# Substitutions in a nanobody designed against a Lactococcus MerR-family regulator

The target is a transcriptional regulator of the MerR family from Lactococcus, and the sequence used may represent just one domain of it.

Target sequence: MKELKMPTIQEVSRKFKVSSSSIRFYERKGFLSIPRDKNGNRIFDEESLTRLELVLHYRTAGVSLEDIHEIFKNYMNHQVSVQLLKKTAQDLDNKIAELEKTRVFLADKIIFHEQLAQKEKG

The binder was a nanobody, a single antibody domain of 116 residues with three binding loops, CDR1, CDR2 and CDR3.

Starting design: QVQLVESGGGLVRTGGSLRLSCAASGSLGFGKELKWYRQAPGLQREWIATIAYDGKTKYASSVEGRFTGSRENEETVYLYLNNLEPEDTAVYYCEVADWLRSRTYWGQGTQVTVSS

Computed backbone of the complex, before any changes:
Amino acid sequence: MKELKMPTIQEVSRKFKVSSSSIRFYERKGFLSIPRDKNGNRIFDEESLTRLELVLHYRTAGVSLEDIHEIFKNYMNHQVSVQLLKKTAQDLDNKIAELEKTRVFLADKIIFHEQLAQKEKG
Amino acid sequence: QVQLVESGGGLVRTGGSLRLSCAASGSLGFGKELKWYRQAPGLQREWIATIAYDGKTKYASSVEGRFTGSRENEETVYLYLNNLEPEDTAVYYCEVADWLRSRTYWGQGTQVTVSS
């Protein structure tokens, strides 16, 4: 049997582009239950890595930690996940609308100053 | 990405039993959800059972008490069909939902025929 080489927390951190402190934070909050070997080193098994990757996906999308917990807790009830993810999608839509208004403001401001600069050319 | 092969179907008399299996090309651990469906001729596929990564099960009312799902290992799941009736005649499919990839994968199905 080939000796298993489990990634270190630093290697996991590099792979998922997340700080080691964030990984430890997610562990403390109960999203990850990472086994330890007899020397106390973390064993990042398949389940631990899958849980971490899912947490990171949801966090990037703006899902709250509380809602991620409920999604994991209610994994056999997909209507819970649909309900909670729709809430985040609505919040995201609202943020997009706010950014569009900002973009229009900037475009108008740029045009205003371009017109003033043109009038100054002799 | 996950390949699935169902097996164990066949012809059986009313009241008989069969064991179906679903063999996956990869692990059915956390983040993977295995479901059994069936499709009788002219009907839509019907969900009948879910076997979770941790061994918890859920059944449709039409089969509860007669069908039992279990995990053999990380790659193989069984569905035990007991007290079969002609109405159970269908092609039986397993489906795996992959949470990380937001994809589902189906097997090709195995035929179960229940004669009177």

Residues are numbered sequentially along each chain, without an antibody numbering scheme. The site on the target included a helical stretch bearing Glu47, Thr50, Arg51, Glu53 and Leu54, along with the loop residues Tyr75 and Met76 and the nearby His78. At the start, CDR1 and CDR3 each reached both regions, while CDR2 lay against the loop.

None of these binders was made or tested, so every structure and binding effect is a computed prediction. Each trial modified the working design, meaning the best one up to that point, and was compared with it.

## Trial 1: Serine in place of Glu33

The binder's Glu33, in CDR1, formed a hydrogen bond with the target's His78. Putting serine there lowered the predicted affinity, and the starting design was retained.

Ser33 made no consistent contact with the target. Serine can form hydrogen bonds, but it was probably too short to reach His78 and offered little surface in compensation.

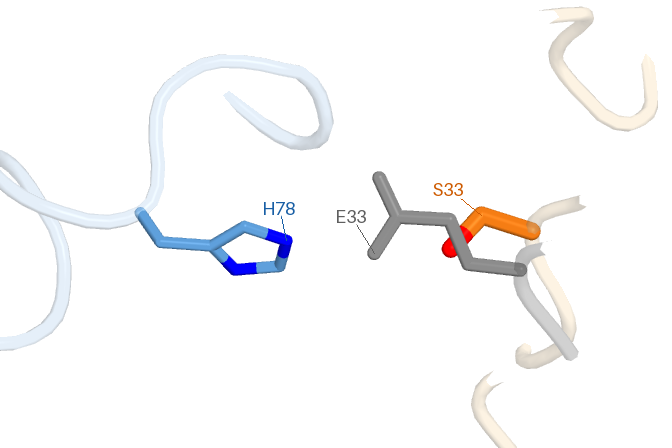
Serine in place of Glu33 near the target's His78, with the old side chain in gray, the new one in orange and target residues in blue. These views use one predicted model apiece and draw its polar contacts as dashes; the description keeps to bonds found in a majority of the models.

## Trial 2: Leucine in place of Glu33

The same glutamate, hydrogen-bonded to the target's His78, was next exchanged for leucine. The computed result was tighter binding, and this variant became the working design.

Leu33 rested against the target's Tyr75, while the binder's Lys35 took over hydrogen bonding to His78. In CDR3, Trp99 left His78, gaining a hydrogen bond to the target's Tyr58 and contact with Ile71. The binder's Ala52 lost touch with Met76. A nonpolar side chain plausibly suited the neighboring tyrosine ring, though the rearrangement around it may have mattered as much.

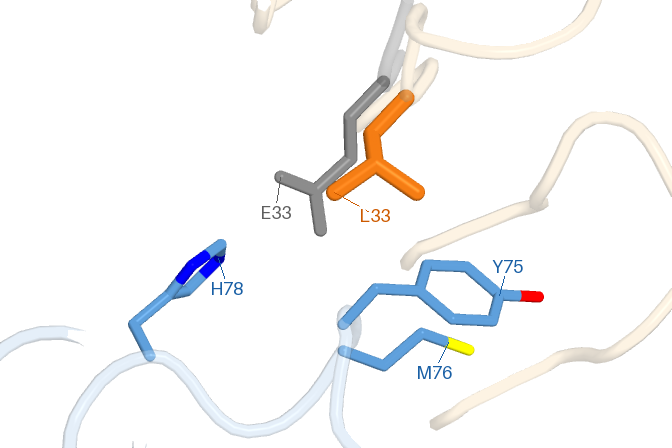
Leucine in place of Glu33, with the target's Tyr75, Met76 and His78.

## Trial 3: Methionine in place of Phe30

Phe30 of CDR1 lay across the target's Glu47, Thr50, Arg51 and Leu54. The predicted consequence of a methionine here was greatly weakened binding, so phenylalanine stayed.

Met30 still touched Glu47 and Arg51 but no longer Thr50 or Leu54. A hydrogen bond that the working design made from its Tyr53 to the target's Arg51 also disappeared. Although methionine is hydrophobic, its narrow, flexible chain apparently could not cover the helix as a flat ring did.

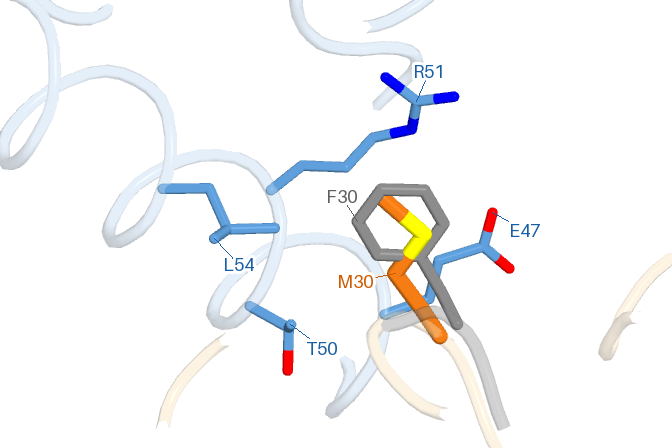
Methionine in place of Phe30, with the target's Glu47, Thr50, Arg51 and Leu54.

## Trial 4: Proline in place of Leu33

The binder's Leu33 leaned on the target's Tyr75. With proline substituted, the binder fell far short of the working design in the predictions, and leucine was kept.

The variant could not be placed reliably on the target, leaving no new contacts to interpret. Proline has little reach, restricts the backbone and lacks an amide hydrogen, any of which could have disturbed this end of CDR1.

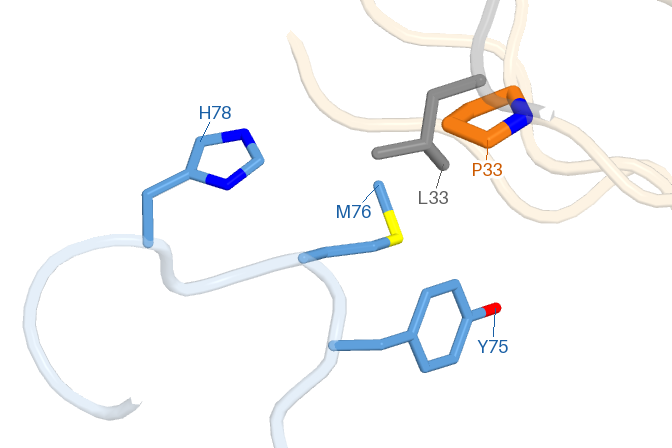
Proline in place of Leu33, superimposed on the earlier design's pose, with the target's Tyr75, Met76 and His78.

## Trial 5: Arginine in place of Lys56, histidine in place of Leu100

Lys56 in CDR2 only grazed the target's Tyr75 and Met76, while Leu100 in CDR3 sat against Glu53 and Leu54. With arginine and histidine in their respective places, modelled target engagement was sharply reduced. Neither was carried forward.

Arg56 contacted Tyr75, and His100 touched the target's Thr50 and Glu53, hydrogen-bonding to the latter but losing Leu54. The binder's Phe30 gained contact with Phe72 and its Ala52 with Met76, whereas Trp99 lost its bond to Tyr58. The new contacts may have been poor compensation for those lost, but the two substitutions' effects could not be separated.

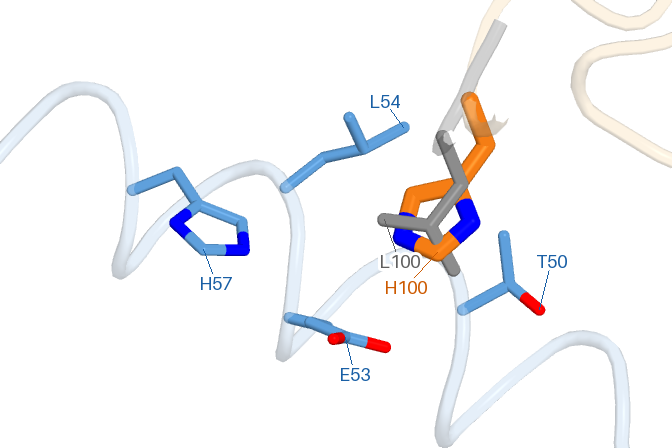
Histidine in place of Leu100, with the target's Thr50, Glu53, Leu54 and His57.

## Trial 6: Leucine in place of Asp54, serine in place of Thr57

Both positions belonged to CDR2, where Asp54 hydrogen-bonded to the target's Tyr75 and Thr57 brushed Met76. Leucine at the first and serine at the second were predicted to reduce affinity severely, and the working design stood.

No dependable binding arrangement emerged. Leucine's side chain cannot form the aspartate's hydrogen bond, which makes it the likelier cause, although neither substitution was tried alone.

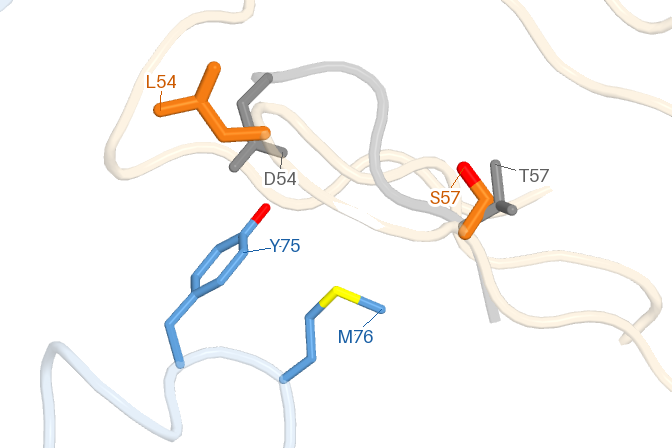
Leucine in place of Asp54 and serine in place of Thr57, with the target's Tyr75 and Met76.

## Trial 7: Phenylalanine in place of Leu33, tryptophan in place of Thr50

The binder's Leu33 contacted the target's Tyr75, and its own Thr50, in CDR2, contacted Met76. Introducing phenylalanine and tryptophan, respectively, raised the predicted affinity. Both entered the working design.

Phe33 settled against the target's His78, and Trp50 spread over Tyr75, Met76 and His78. The binder's Ala52 and Lys56 also came to rest on Met76. Broad rings probably fitted this aromatic and sulfur-containing surface more fully than the smaller side chains had, though the credit belongs to the pair.

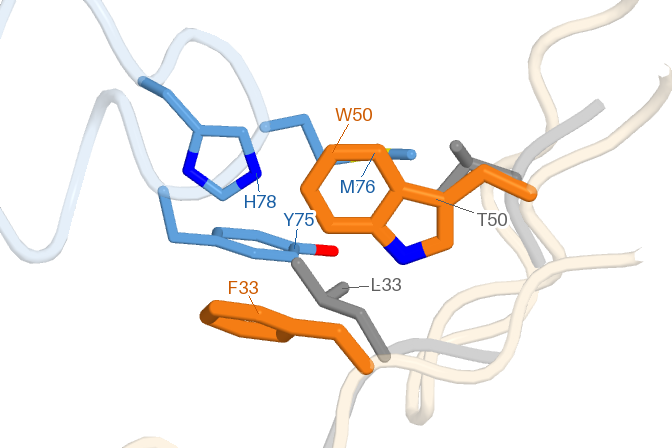
Tryptophan in place of Thr50 and phenylalanine in place of Leu33, with the target's Tyr75, Met76 and His78.

## Trial 8: Valine in place of Phe33

The binder's Phe33 now lay against the target's His78. Much weaker binding was computed for valine at this position, so the ring remained.

Val33 had no lasting target contact. The binder's Lys35 lost its hydrogen bond to His78, and Trp99 lost both Tyr58 and Ile71. Being nonpolar was evidently insufficient. Together with serine and proline, valine suggested that position 33 needed enough length to reach the target and perhaps to support neighboring contacts.

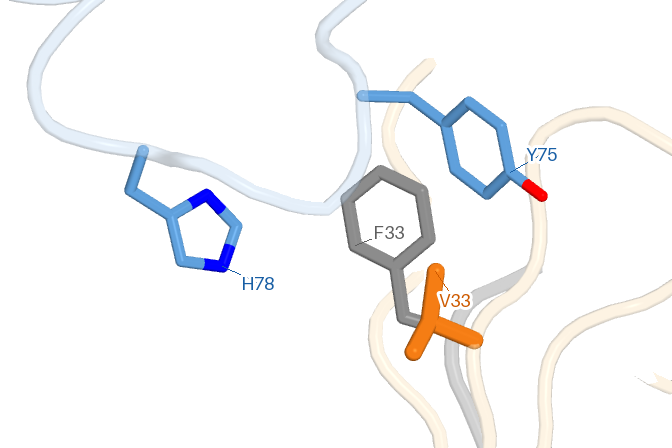
Valine in place of Phe33, with the target's Tyr75 and His78.

## Trial 9: Lysine in place of Phe30, tryptophan in place of Leu100

Both old residues faced the target's helix, Phe30 covering Glu47, Thr50, Arg51 and Leu54, and Leu100 meeting Glu53 and Leu54. The modelled consequence of lysine at 30 and tryptophan at 100 was a large loss of binding, and both were discarded.

The complex was too uncertain to assign contacts. Lysine replaced a flat nonpolar surface with a charged chain, and tryptophan may have crowded the helix. Either could have been responsible.

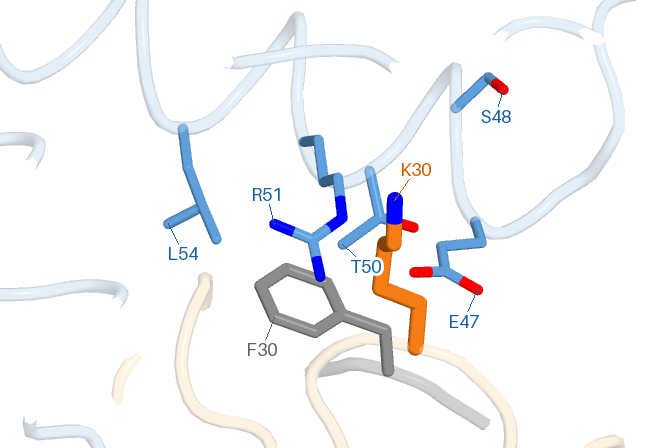
Lysine in place of Phe30, overlaid on the earlier design's pose, with the target's Glu47, Ser48, Thr50, Arg51 and Leu54.

## Trial 10: Histidine in place of Phe30

This trial changed only the binder's Phe30, which spanned the target's helix from Glu47 to Leu54. The histidine variant was predicted to perform far below the working design and was set aside.

Its position on the target was unresolved. Histidine is a flat ring too, but smaller and more polar. Read alongside methionine, it suggested that this spot called for both breadth and hydrophobicity.

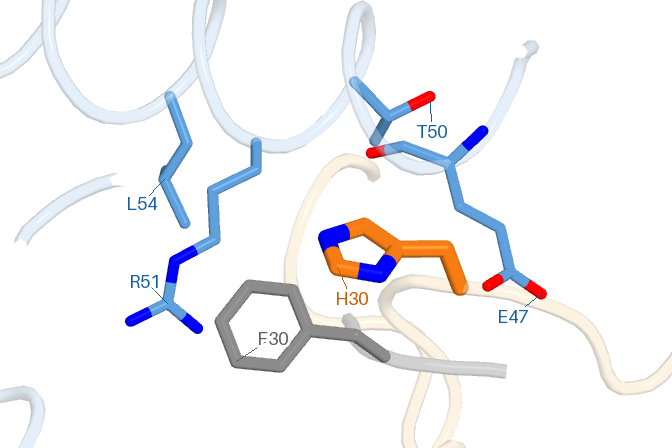
Histidine in place of Phe30, with the target's Glu47, Thr50, Arg51 and Leu54.

## Trial 11: Tryptophan in place of Tyr53

Tyr53 of CDR2 hydrogen-bonded to the target's Arg51 and leaned against Tyr75. With tryptophan there, predicted target engagement was comparable to that of the working design, which kept its tyrosine.

Trp53 preserved the Tyr75 contact but not the bond to Arg51. Elsewhere, the binder's Leu100 gained the target's Thr50, while Trp99 lost Ile71. Either ring apparently served against Tyr75, and the hydrogen bond seemed dispensable or was offset by the other changes.

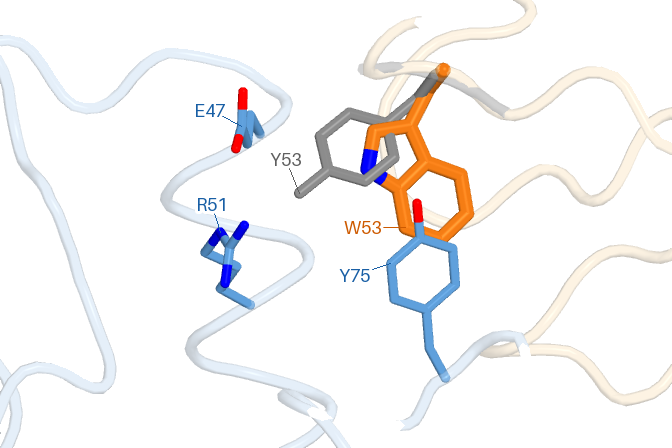
Tryptophan in place of Tyr53, with the target's Glu47, Arg51 and Tyr75.

## Trial 12: Tyrosine in place of Ser27, isoleucine in place of Phe30

In CDR1, Ser27 made only glancing contact with the target's Glu46, while Phe30 covered Glu47, Thr50, Arg51 and Leu54. Tyrosine at 27 with isoleucine at 30 was predicted to cut affinity substantially, and the pair was dropped.

No trustworthy complex was obtained. Isoleucine's branched chain lacks a ring's flat face, which would fit the earlier results at position 30, but the tyrosine's contribution remained unknown.

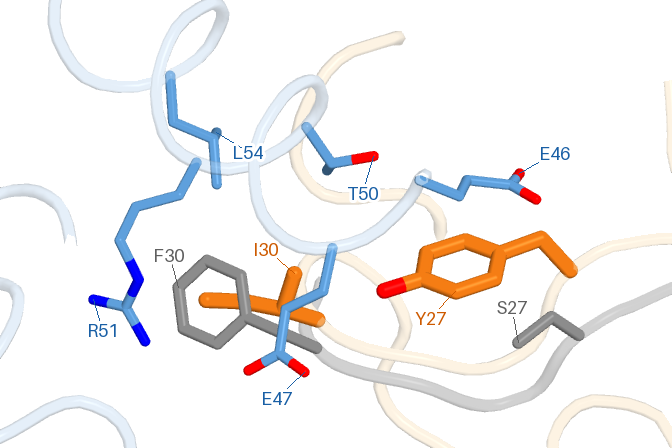
Isoleucine in place of Phe30 and tyrosine in place of Ser27, with the target's Glu46, Glu47, Thr50, Arg51 and Leu54.

## Trial 13: Isoleucine in place of Lys56

The binder's Lys56 rested on the target's Met76. Exchanging it for isoleucine lowered the expected affinity by a wide margin, so lysine was retained.

Ile56 still contacted Met76, but the binder's Lys35 lost its hydrogen bond to His78. That indirect loss may have contributed, although the contacts did not clearly explain so large an effect.

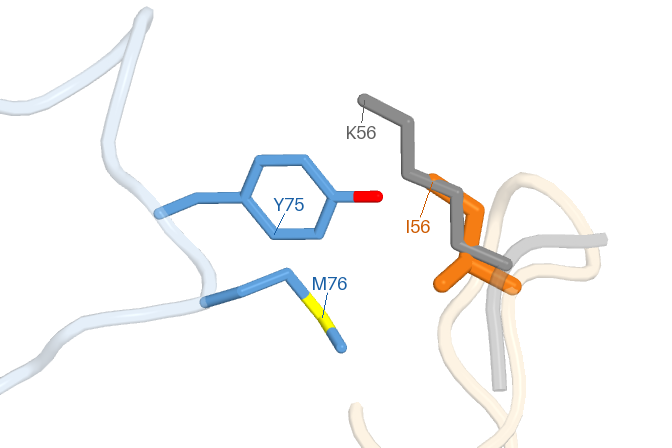
Isoleucine in place of Lys56, with the target's Tyr75 and Met76.

## Trial 14: Tyrosine in place of Leu100

Leu100 of CDR3 sat against the target's Glu53 and Leu54. Far weaker binding was computed for tyrosine here, and the working design was unchanged.

The variant found no well-defined position on the target. A rigid ring may have fitted poorly where leucine nestled against the helix. The histidine and tryptophan variants agreed with that reading, but only tyrosine was tried alone.

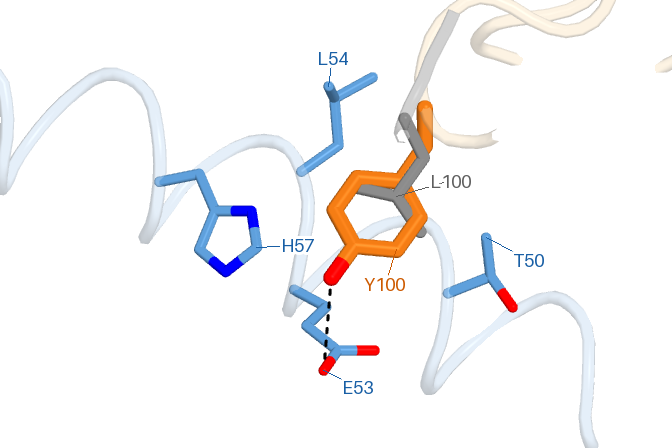
Tyrosine in place of Leu100, with the target's Thr50, Glu53, Leu54 and His57.

## Trial 15: Methionine in place of Trp99

Trp99 of CDR3 lay among the target's Leu54, Ile71, Phe72 and Tyr75 and hydrogen-bonded to Tyr58. The predicted consequence of methionine was severely weakened binding, so tryptophan stayed.

The binding geometry could not be established. Methionine probably filled too little of this hydrophobic patch, and it has no counterpart to the hydrogen-bonding NH of tryptophan's ring.

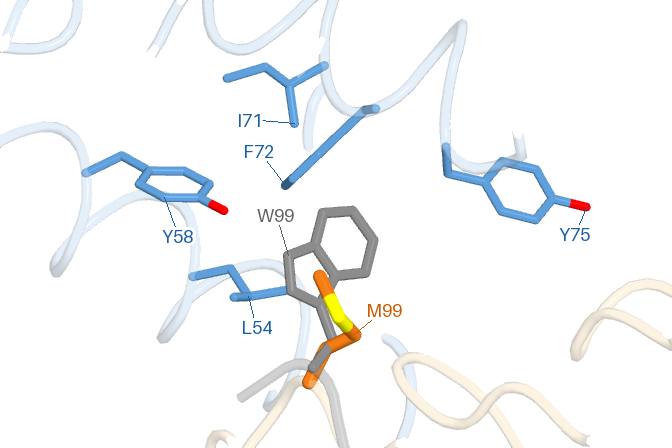
Methionine in place of Trp99, laid over the earlier design's pose, with the target's Leu54, Tyr58, Ile71, Phe72 and Tyr75.

## Trial 16: Glutamate in place of Phe30, phenylalanine in place of Trp99

The binder's Phe30 covered the target's helix, and Trp99 bridged Leu54 and Tyr58 to Ile71, Phe72 and Tyr75. With glutamate at 30 and phenylalanine at 99, the binder did much worse than the working design in the predictions. Neither was adopted.

Its placement was again unreliable. Glutamate may have put a negative charge near the target's Glu47, while phenylalanine gave up some of tryptophan's area and its hydrogen bond. Since position 30 also changed, this did not show whether phenylalanine alone could serve at 99.

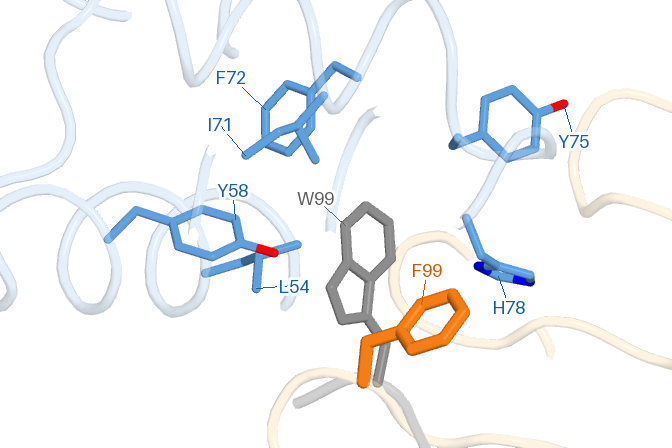
Phenylalanine in place of Trp99, with the target's Leu54, Tyr58, Ile71, Phe72, Tyr75 and His78.

## The final design

The best design overall came from trial 7, carrying phenylalanine in place of Glu33 and tryptophan in place of Thr50. It was predicted to bind better than the starting design, and its interface was modelled with confidence.

Final design: QVQLVESGGGLVRTGGSLRLSCAASGSLGFGKFLKWYRQAPGLQREWIAWIAYDGKTKYASSVEGRFTGSRENEETVYLYLNNLEPEDTAVYYCEVADWLRSRTYWGQGTQVTVSS

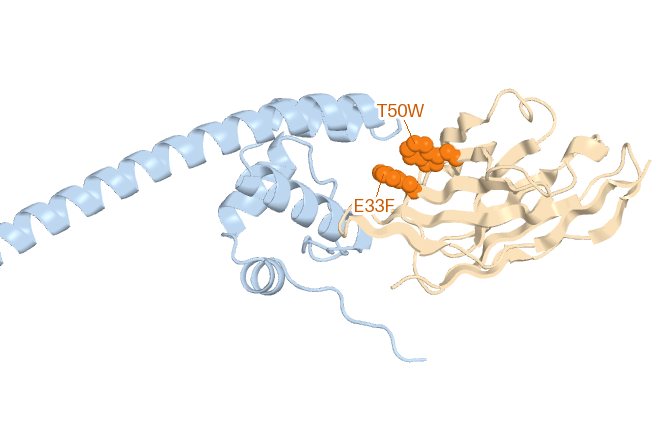
The whole final complex, with the target in pale blue, the binder in pale orange and side chains that differ from the start as orange spheres.

## What this target wants from a binder

Against the target's helix, the predictions favor a broad nonpolar ring at binder position 30 and a leucine at 100. They also favor tryptophan at 99, filling the patch formed by the target's Leu54, Ile71, Phe72 and Tyr75 while hydrogen-bonding to Tyr58.

Around the target's Tyr75, Met76 and His78, they favor sizeable nonpolar side chains, with the binder's Phe33 and Trp50 the best combination tried. Tyrosine and tryptophan served about equally at 53. Polar support came from the binder's Lys35 to His78, Asp54 to Tyr75 and Lys58 to the backbone of Met76, though none of these binder residues was substituted alone.

The predictions argue against short side chains or proline at 33, narrower or more polar ones at 30, methionine at 99, rings at 100 and isoleucine in place of Lys56. Added hydrophobicity seemed to help only where its shape fitted the target and the surrounding hydrogen bonds were kept or replaced.